# Side-chain edits in a nanobody designed against a bacterial four helix bundle protein

Target, a four helix bundle protein from Bacteria: MTIKTKFDLEERTTEFAKSVIHLCKTLPFSPINERLISQLVGAAGSIGANYREANDALGKKDFLQRMRISRREAKETIHWLELIAEANENKRQEIELLYQEATELKKILSAIINKTEAINQSIS

Starting nanobody (VHH): QLQLVESGGGLVQAGGSLRLSCTASGSAYLMGWFRQGPGKEREFVAVIPVISGSTYYVDSVKGRFTISRDNAKNTLYLQMNSLKSEDTAVYYCAATRLSDIEMEYWGKGTRVTVSS

Backbone model:
Amino acid sequence: MTIKTKFDLEERTTEFAKSVIHLCKTLPFSPINERLISQLVGAAGSIGANYREANDALGKKDFLQRMRISRREAKETIHWLELIAEANENKRQEIELLYQEATELKKILSAIINKTEAINQSIS
Amino acid sequence: QLQLVESGGGLVQAGGSLRLSCTASGSAYLMGWFRQGPGKEREFVAVIPVISGSTYYVDSVKGRFTISRDNAKNTLYLQMNSLKSEDTAVYYCAATRLSDIEMEYWGKGTRVTVSS
């Protein structure tokens, strides 16, 4: 029997963004890190923001458009995590945990998109 | 493979306190405490994402229980205050490398008995 945690996907995406922010607060200020942090925080925060917009969608097309944006932000977050790991070797272990979570979020969003698209095909 | 070993359970009078500990053999993204009372299903008690340190509790323990972590020792704690008889349970440490709905790794549990 499976036991549910408290985290739904809205909370999970928010908690992911919080973890990104906490990691970024530990990084030294430099021109490289300032650029990477700005990009990473923006992309990470946008995953949940677009997912929440999808949940308020007025129809299936709108839902899918927002979900695809959320997934694109997850892909972008993975990219910035790779770069921030290159710039901050001493934080690689924590960044790896975030990388794995961002990758999993992308997979979850893809699964929701694919299932929603398949429902139309199954009905026809 | 992540190993979790709980300790700190025991017999305590109602109103008393106990601190549970859980030592982890490796890294996790999310750690927490669950419990199973006599004749009941296992239920969520508290969780802490390791990087952010945010804390989340089931309503019945808010204000009485505190989850925390010592990163250097890779050890999770549950400070249980103002214990009630309904807190009697086997307490399980759990962890996952992903922020999934379900925990991947579980300890064997530590028994807490609250006498009235």
């Amino acid at each position: 029997m499976t036991i549910k945690t408290k985290f739904d996907l809205e909370e999970r995406t928010t908690e992911f963004a919080k973890s990104v922010i906490h990691l970024c607060k530990t990084l030294p200020f430099s021109p490289i890190n300032e650029r990477l942090i700005s990009q990473l925080v923006g992309a990470a925060g946008s995953i949940g923001a677009n997912y929440r917009e999808a949940n308020d969608a007025l129809g299936k097309k709108d839902f899918l458009q927002r979900m695809r944006i959320s997934r694109r932000e997850a892909k972008e977050t993975i990219h910035w995590l790779e770069l921030i790991a290159e710039a901050n070797e001493n934080k690689r272990q924590e960044i790896e945990l975030l990388y794995q979570e961002a990758t999993e979020l992308k997979k979850i969003l893809s699964a929701i998109i694919n299932k929603t698209e398949a429902i139309n095909q199954s009905i026809s | 493979q992540l190993q979790l070993v709980e300790s700190g359970g025991g017999l305590v009078q109602a109103g008393g306190s106990l601190r549970l500990s859980c030592t982890a053999s490796g890294s996790a993204y999310l750690m927490g405490w669950f419990r199973q009372g006599p004749g009941k299903e296992r239920e969520f008690v508290a969780v802490i994402p390791v990087i952010s340190g945010s804390t989340y509790y089931v309503d019945s323990v808010k204000g009485r229980f505190t989850i925390s972590r010592d990163n250097a020792k890779n050890t999770l704690y549950l400070q249980m205050n103002s214990l009630k008889s309904e807190d009697t349970a086997v307490y399980y440490c759990a962890a996952t490398r992903l922020s999934d709905i379900e925990m991947e790794y579980w300890g064997k549990g530590t028994r807490v008995t609250v006498s009235s």

The site comprised the target's N-terminal loop (I3 to F7) and two helical surfaces, one running from R12 to L23 and the other from Q93 to E104. The nanobody met it with its three complementarity-determining loops (CDR1, CDR2 and CDR3) and some framework residues. Numbering is sequential along each chain and follows no antibody scheme.

All structures and outcomes here were predicted by computation, not measured. Each variant was made by editing the parent, meaning the best nanobody up to that point, and was ranked against it.

## CDR1 and CDR3 at the helices and N-terminal loop

Y29H, in CDR1, ranked far worse than the parent, which was the starting design. Y29 had rested against target E101, whereas the histidine variant could not be placed reliably on the target. Histidine keeps an aromatic ring but is shorter and more polar, so it may have covered this helical surface less well.

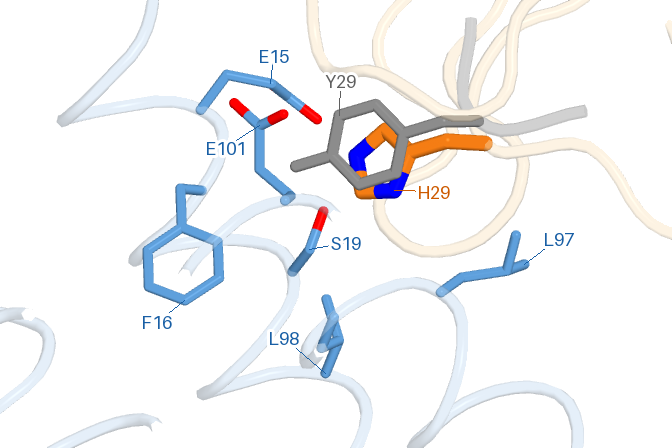
Y29H is shown with the old side chain in gray, the new one in orange and target residues, including L97, L98 and E101, in blue. The close-ups each come from a single predicted structure, whose polar contacts are dashed; the text counts only contacts that most of the models share.

The CDR3 edit R97S also ranked far worse. R97 had only grazed target L97 and Q100, yet serine left the binding mode uncertain. Such light contacts did not explain the size of the drop, although the long arginine side chain may have helped to shape its own loop.

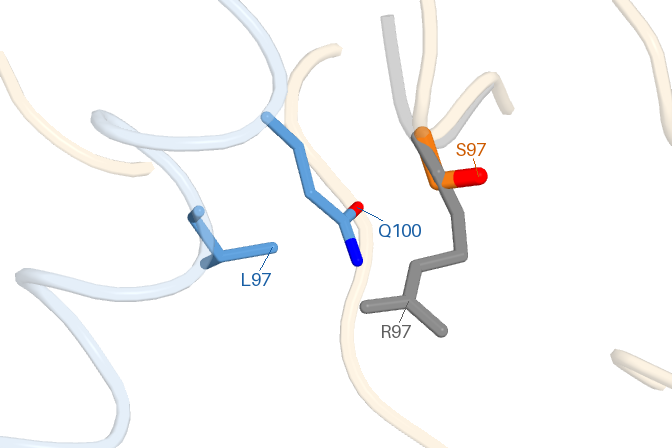
R97S is laid onto the parent's pose beside target L97 and Q100.

With D100G, further along CDR3, the ranking was essentially unchanged and the parent was retained. Glycine kept the backbone hydrogen bond that aspartate had made to target T5, suggesting that the carboxylate was dispensable. Elsewhere, binder I51, L98 and S99 lost their packing against target L97, E104 and R12, respectively, at no evident cost.

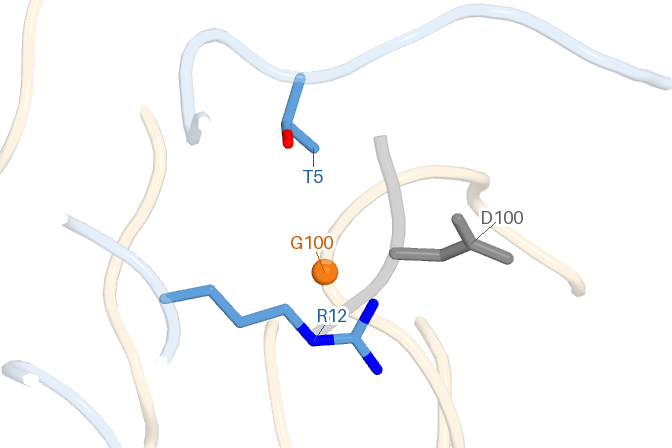
D100G is shown with target T5 and R12.

## CDR2 and the surface around target E15 and S19

P49D ranked far worse than the parent. The proline, in CDR2, had lain against target F7 and E15, and no dependable complex was predicted with aspartate. A carboxylate would be poorly suited to a place between a phenyl ring and another acid, and the loop may also have missed the rigidity of proline.

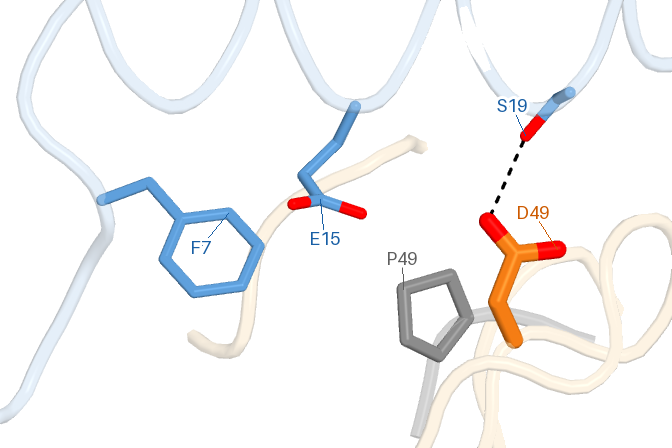
P49D is shown near target F7, E15 and S19.

A variant combining P49R with the CDR3 edit M103L likewise ranked far worse. In the parent, P49 touched target F7 and E15 while M103 merely brushed target T5; the variant had no well-defined placement. A charge complementary to E15 was thus not sufficient in this pairing. Loss of the compact proline could account for both results at position 49, but M103L may have contributed here.

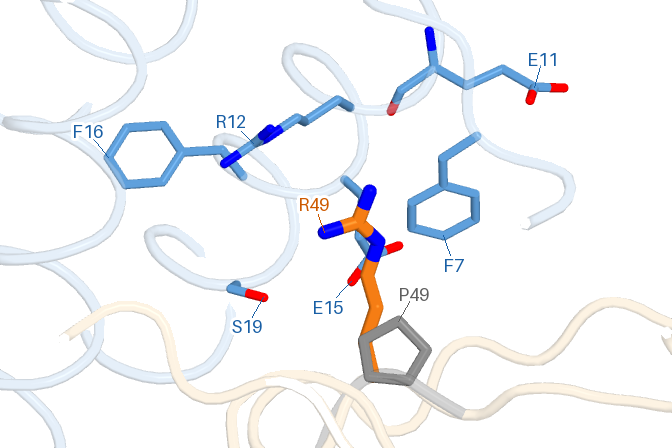
P49R is overlaid on the parent's pose among target residues including F7, R12 and E15.

Together, L30M in CDR1 and I51L in CDR2 ranked about level with the parent and were not carried forward. M30 lay against target F7 as L30 had. L51 retained the isoleucine's contacts with target S19, E94 and L98 but not with L97. Packing was also lost between binder S52 and target H22, and between binder L98 and target E104. Both edits preserved hydrophobic character, which may be why the pair was tolerated.

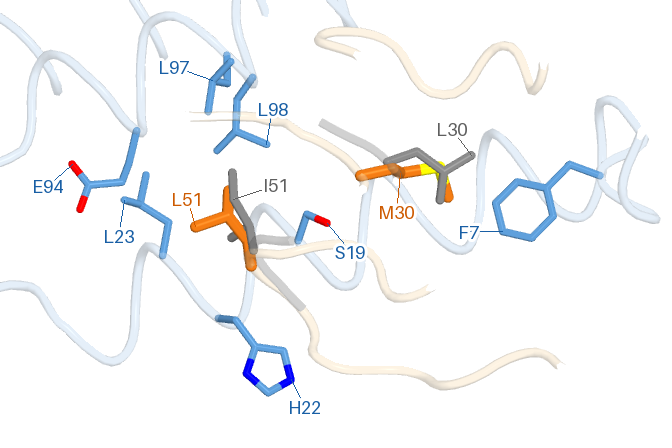
I51L and L30M are shown with target F7, S19, H22, L23, E94, L97 and L98.

The single edit S52T ranked far worse. S52 had formed a hydrogen bond to target E15 while fitting against K18 and H22 of the same helix, but the threonine variant gave no trustworthy arrangement. Threonine retains the hydroxyl, so its extra methyl group may have crowded the helix or turned that hydroxyl away from E15.

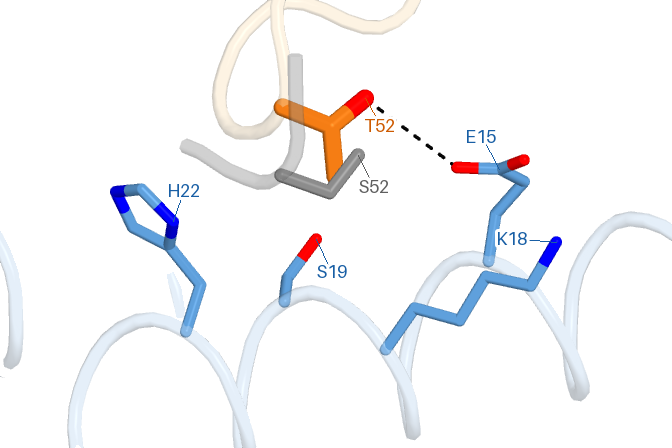
S52T is shown beside target E15, K18, S19 and H22.

On its own, I51L ranked worse than the parent. I51 had bridged the two helices, touching target S19 on one and E94, L97 and L98 on the other, whereas the leucine variant's position was uncertain. Moving the side-chain branch one carbon outward may have loosened that fit. Because the same edit was tolerated alongside L30M, the methionine may have compensated, though the contacts did not show how.

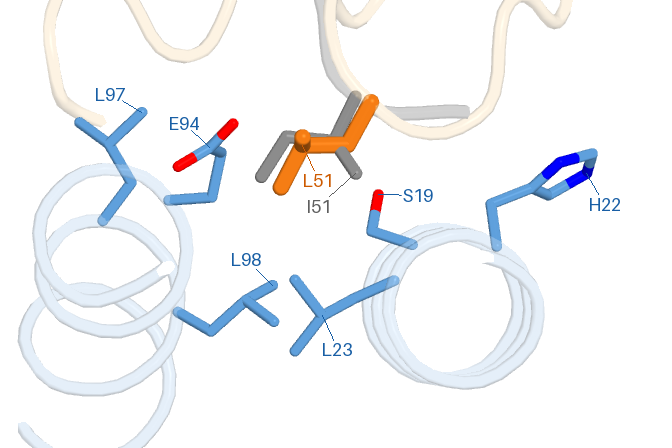
I51L is shown among target S19, H22, L23, E94, L97 and L98.

## Contacts across the two helices

In CDR3, S99R ranked far worse. S99 had lain against target R12 and made backbone hydrogen bonds to both R12 and E101 of the target. No reliable complex emerged with arginine. Placing a long, positively charged side chain beside R12 plausibly caused repulsion that the nearby acid did not offset.

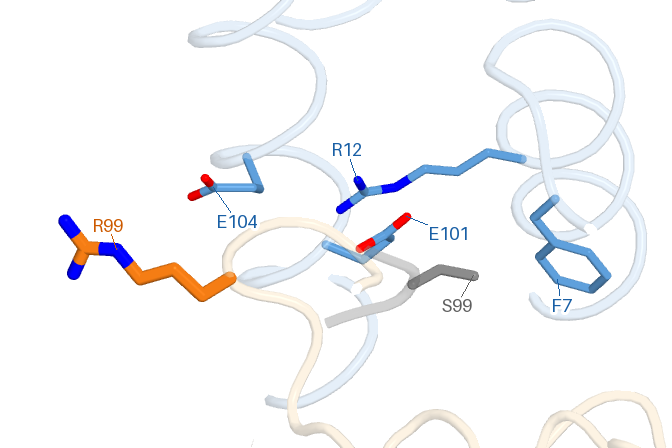
S99R is laid onto the parent's pose with target F7, R12, E101 and E104.

Y29V, in CDR1, ranked far worse as well. The tyrosine's contact with target E101 gave way to a prediction with no settled binding mode. Valine is hydrophobic but short and branched close to the backbone, and, like histidine, it probably lacked the reach and broad face of tyrosine.

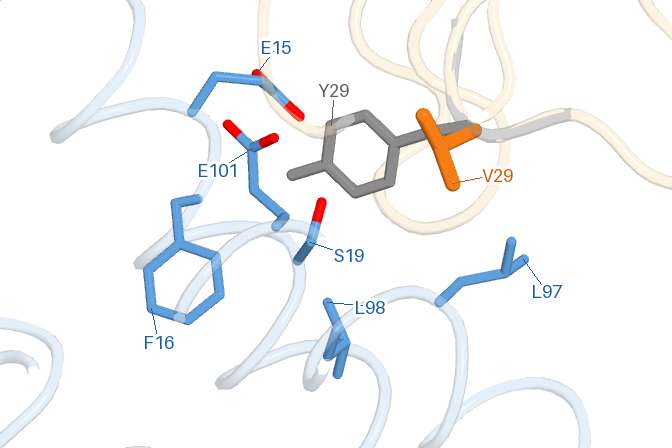
Y29V is overlaid on the parent's pose near target residues including L97, L98 and E101.

When I51R and S52N were introduced together in CDR2, the variant ranked far worse. The parent's I51 had nestled among target S19, E94, L97 and L98, and its S52 had bonded to target E15 and touched K18 and H22. The variant could not be positioned with confidence. A charge beside the target's leucines and a larger amide in place of serine were both plausible liabilities, but their effects could not be separated.

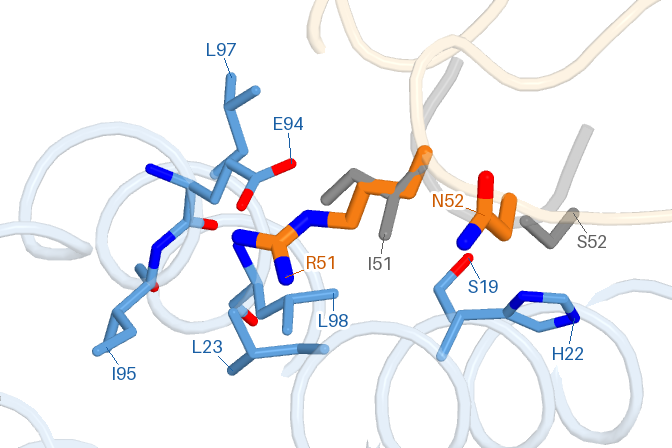
I51R and S52N are laid onto the parent's pose with target residues including S19, H22, E94 and L98.

## CDR3 from its base to the target's N-terminal loop

The paired edits I101D and E102D ranked far worse than the parent, still the starting design. I101 had shared a main-chain hydrogen bond with target T5, and E102 had both touched and hydrogen-bonded to target T2. No credible placement was found for the variant. Aspartate at 101 replaced a hydrophobic side chain with a charge, and aspartate at 102 shortened the reach toward T2; either could have been responsible.

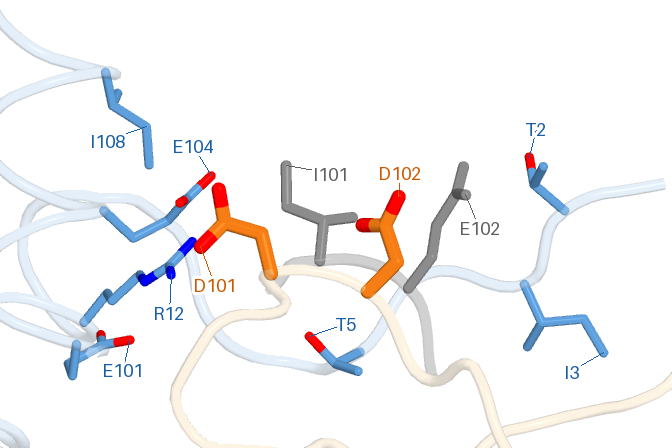
I101D and E102D are overlaid on the parent's pose near target residues including T2, I3, T5 and R12.

The paired edits L98T and I101L ranked better, and this variant became the parent. T98 kept the leucine's contacts with target Q100 and E104, while L101 packed against target T5 in place of the earlier main-chain hydrogen bond. Between them, binder S99 gained a contact with target F7 and a further hydrogen bond to target E101. A small polar residue may suit the Q100 and E104 surface, and leucine may fit the target's loop more comfortably, but neither edit was tested alone.

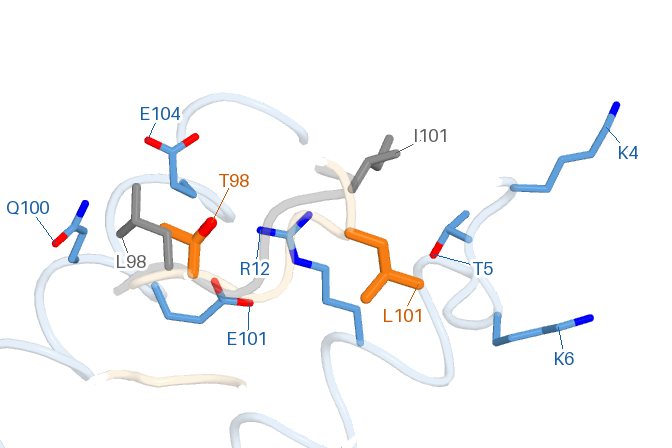
I101L and L98T are shown, with the old binder laid onto the new pose, near target residues including T5, Q100 and E104.

T96S, added at the base of CDR3, ranked better and was carried forward with L98T and I101L. Neither threonine nor serine made a persistent contact with the target. Binder L101 gained packing against target K6, and S99 lost its newly acquired hydrogen bond to target E101 while keeping the backbone one. The benefit was presumably indirect, perhaps because removing a methyl group let the loop settle differently.

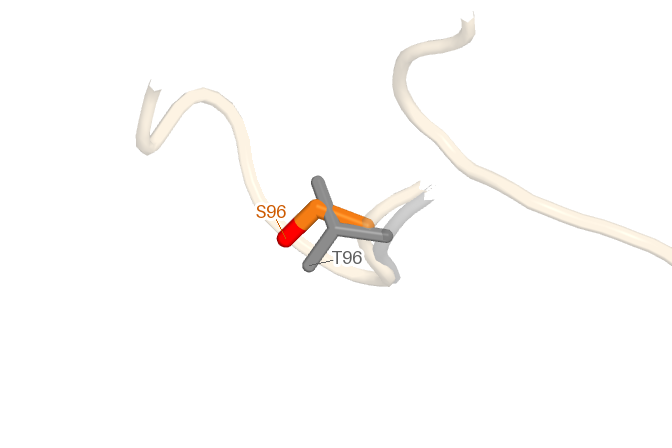
T96S is shown with no target residue close enough to be drawn.

## CDR1 and CDR3 around target E101

Against this parent, Y29K ranked far worse. Y29 now lay against both L97 and E101 of the target, and the lysine variant had no clear binding mode. Lysine could in principle pair with E101, but a flexible charged chain was apparently a poor substitute for a ring that also covered a leucine.

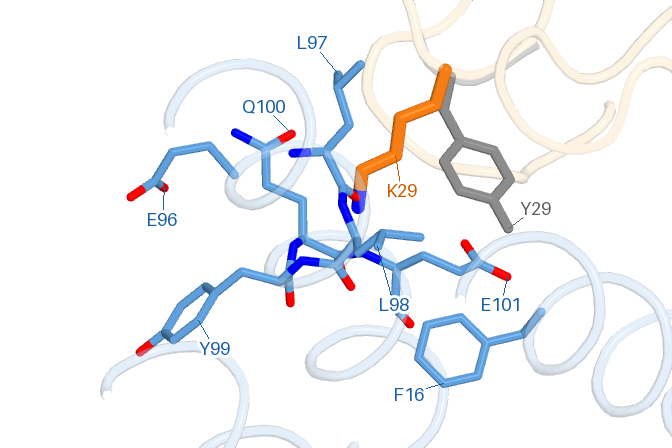
Y29K is laid onto the parent's pose among target residues including F16, L97, L98 and E101.

Y29I, at the same position, also ranked far worse. Isoleucine still touched target L97 and E101, and binder I51 even gained packing and a backbone hydrogen bond with target H22, so the contacts did not explain the result. Taken with the histidine, valine and lysine variants, it suggested that the size, flat ring or hydroxyl of tyrosine mattered beyond simply reaching those residues.

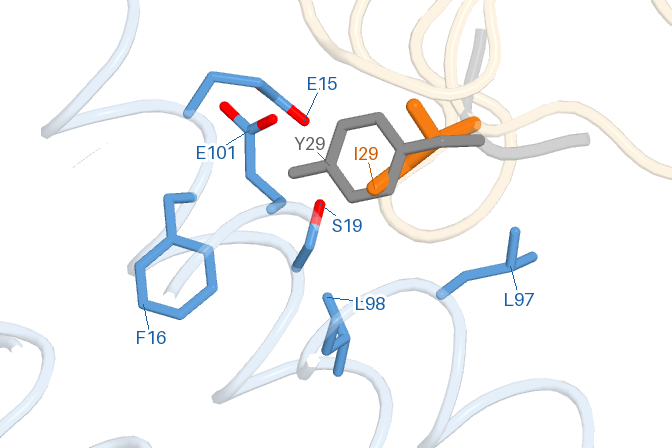
Y29I is shown with target E15, F16, S19, L97, L98 and E101.

The variant carrying S99P and D100S ranked far worse than the parent. P99 kept the serine's packing against target F7 and R12 and touched target E101, but the backbone hydrogen bond to E101 disappeared. D100 had skimmed target R12, whereas S100 had no lasting contact, and binder Y29 gained packing against target L98. Proline has no amide hydrogen to donate and restricts the backbone, which offers a plausible explanation, although D100S could not be excluded.

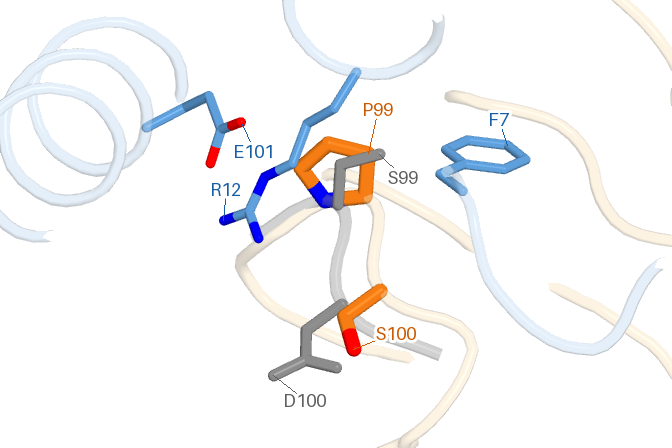
S99P and D100S are shown beside target F7, R12 and E101.

The variant carrying S99H ranked better and replaced the parent. H99 preserved the packing against target F7 and R12 and the backbone hydrogen bond to E101, and it added packing against target E15 and a backbone hydrogen bond to R12. Binder F44 and L101 also gained contacts with target K4, and binder Y56 with target E15. The compact, largely neutral imidazole probably filled more space than serine without the length and fixed charge of arginine, while keeping the backbone amide hydrogen that proline lacks.

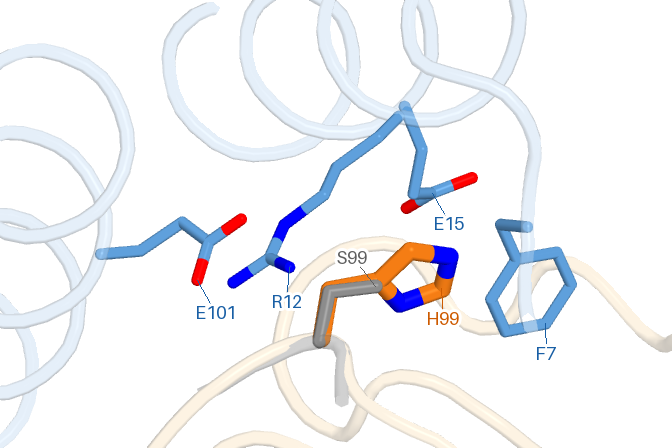
S99H is shown beside target F7, R12, E15 and E101.

## The interface as a whole

The best design carried T96S, L98T, S99H and I101L. It ranked far better than the starting nanobody, and its interface was predicted with confidence.

Final nanobody: QLQLVESGGGLVQAGGSLRLSCTASGSAYLMGWFRQGPGKEREFVAVIPVISGSTYYVDSVKGRFTISRDNAKNTLYLQMNSLKSEDTAVYYCAASRTHDLEMEYWGKGTRVTVSS

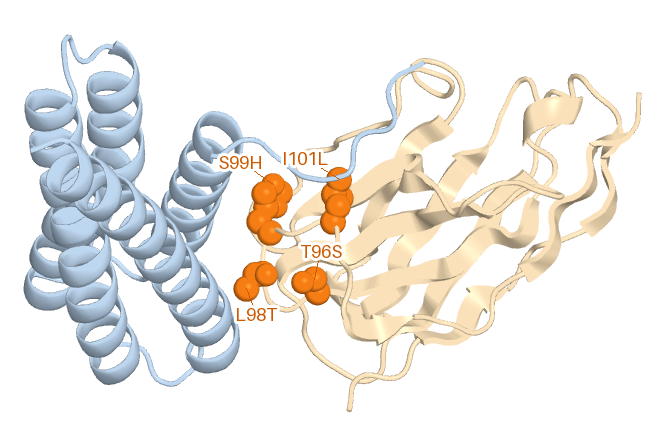
The final complex is shown with the target in pale blue, the binder in pale orange and the side chains that differ from the start as orange spheres.

On the helices, the predictions favored keeping the original CDR1 and CDR2 side chains. Binder Y29 lay against target L97 and E101 and tolerated none of the replacements tried. In CDR2, the preferred arrangement was a compact proline at 49 beside target E15, a hydrophobic isoleucine at 51 among target S19, L23, E94 and L98, and a small serine at 52. The hydroxyl-bearing binder residues S52, S54 and Y56 all hydrogen-bonded to target E15 in the final model.

In CDR3, the predictions favored serine at 96, arginine at 97 against target Q100, and histidine at 99 against target F7, R12 and E15, with backbone hydrogen bonds to R12 and E101. Threonine at 98, against target E104, and leucine at 101, along target K4 to F7, were favored as a pair. Position 100 appeared to need no side chain in the starting design.

The predictions argued against smaller or charged residues at 29, an acid at 49, branching at 52, truncation to serine at 97 and arginine at 99. Arginine at 49 or 51, proline at 99 and aspartate at 101 were also suspect, though each was seen only alongside another edit. Overall, the modelled site appeared to reward closely fitting shapes, and no variant that placed a positive charge near one of its glutamates ranked better.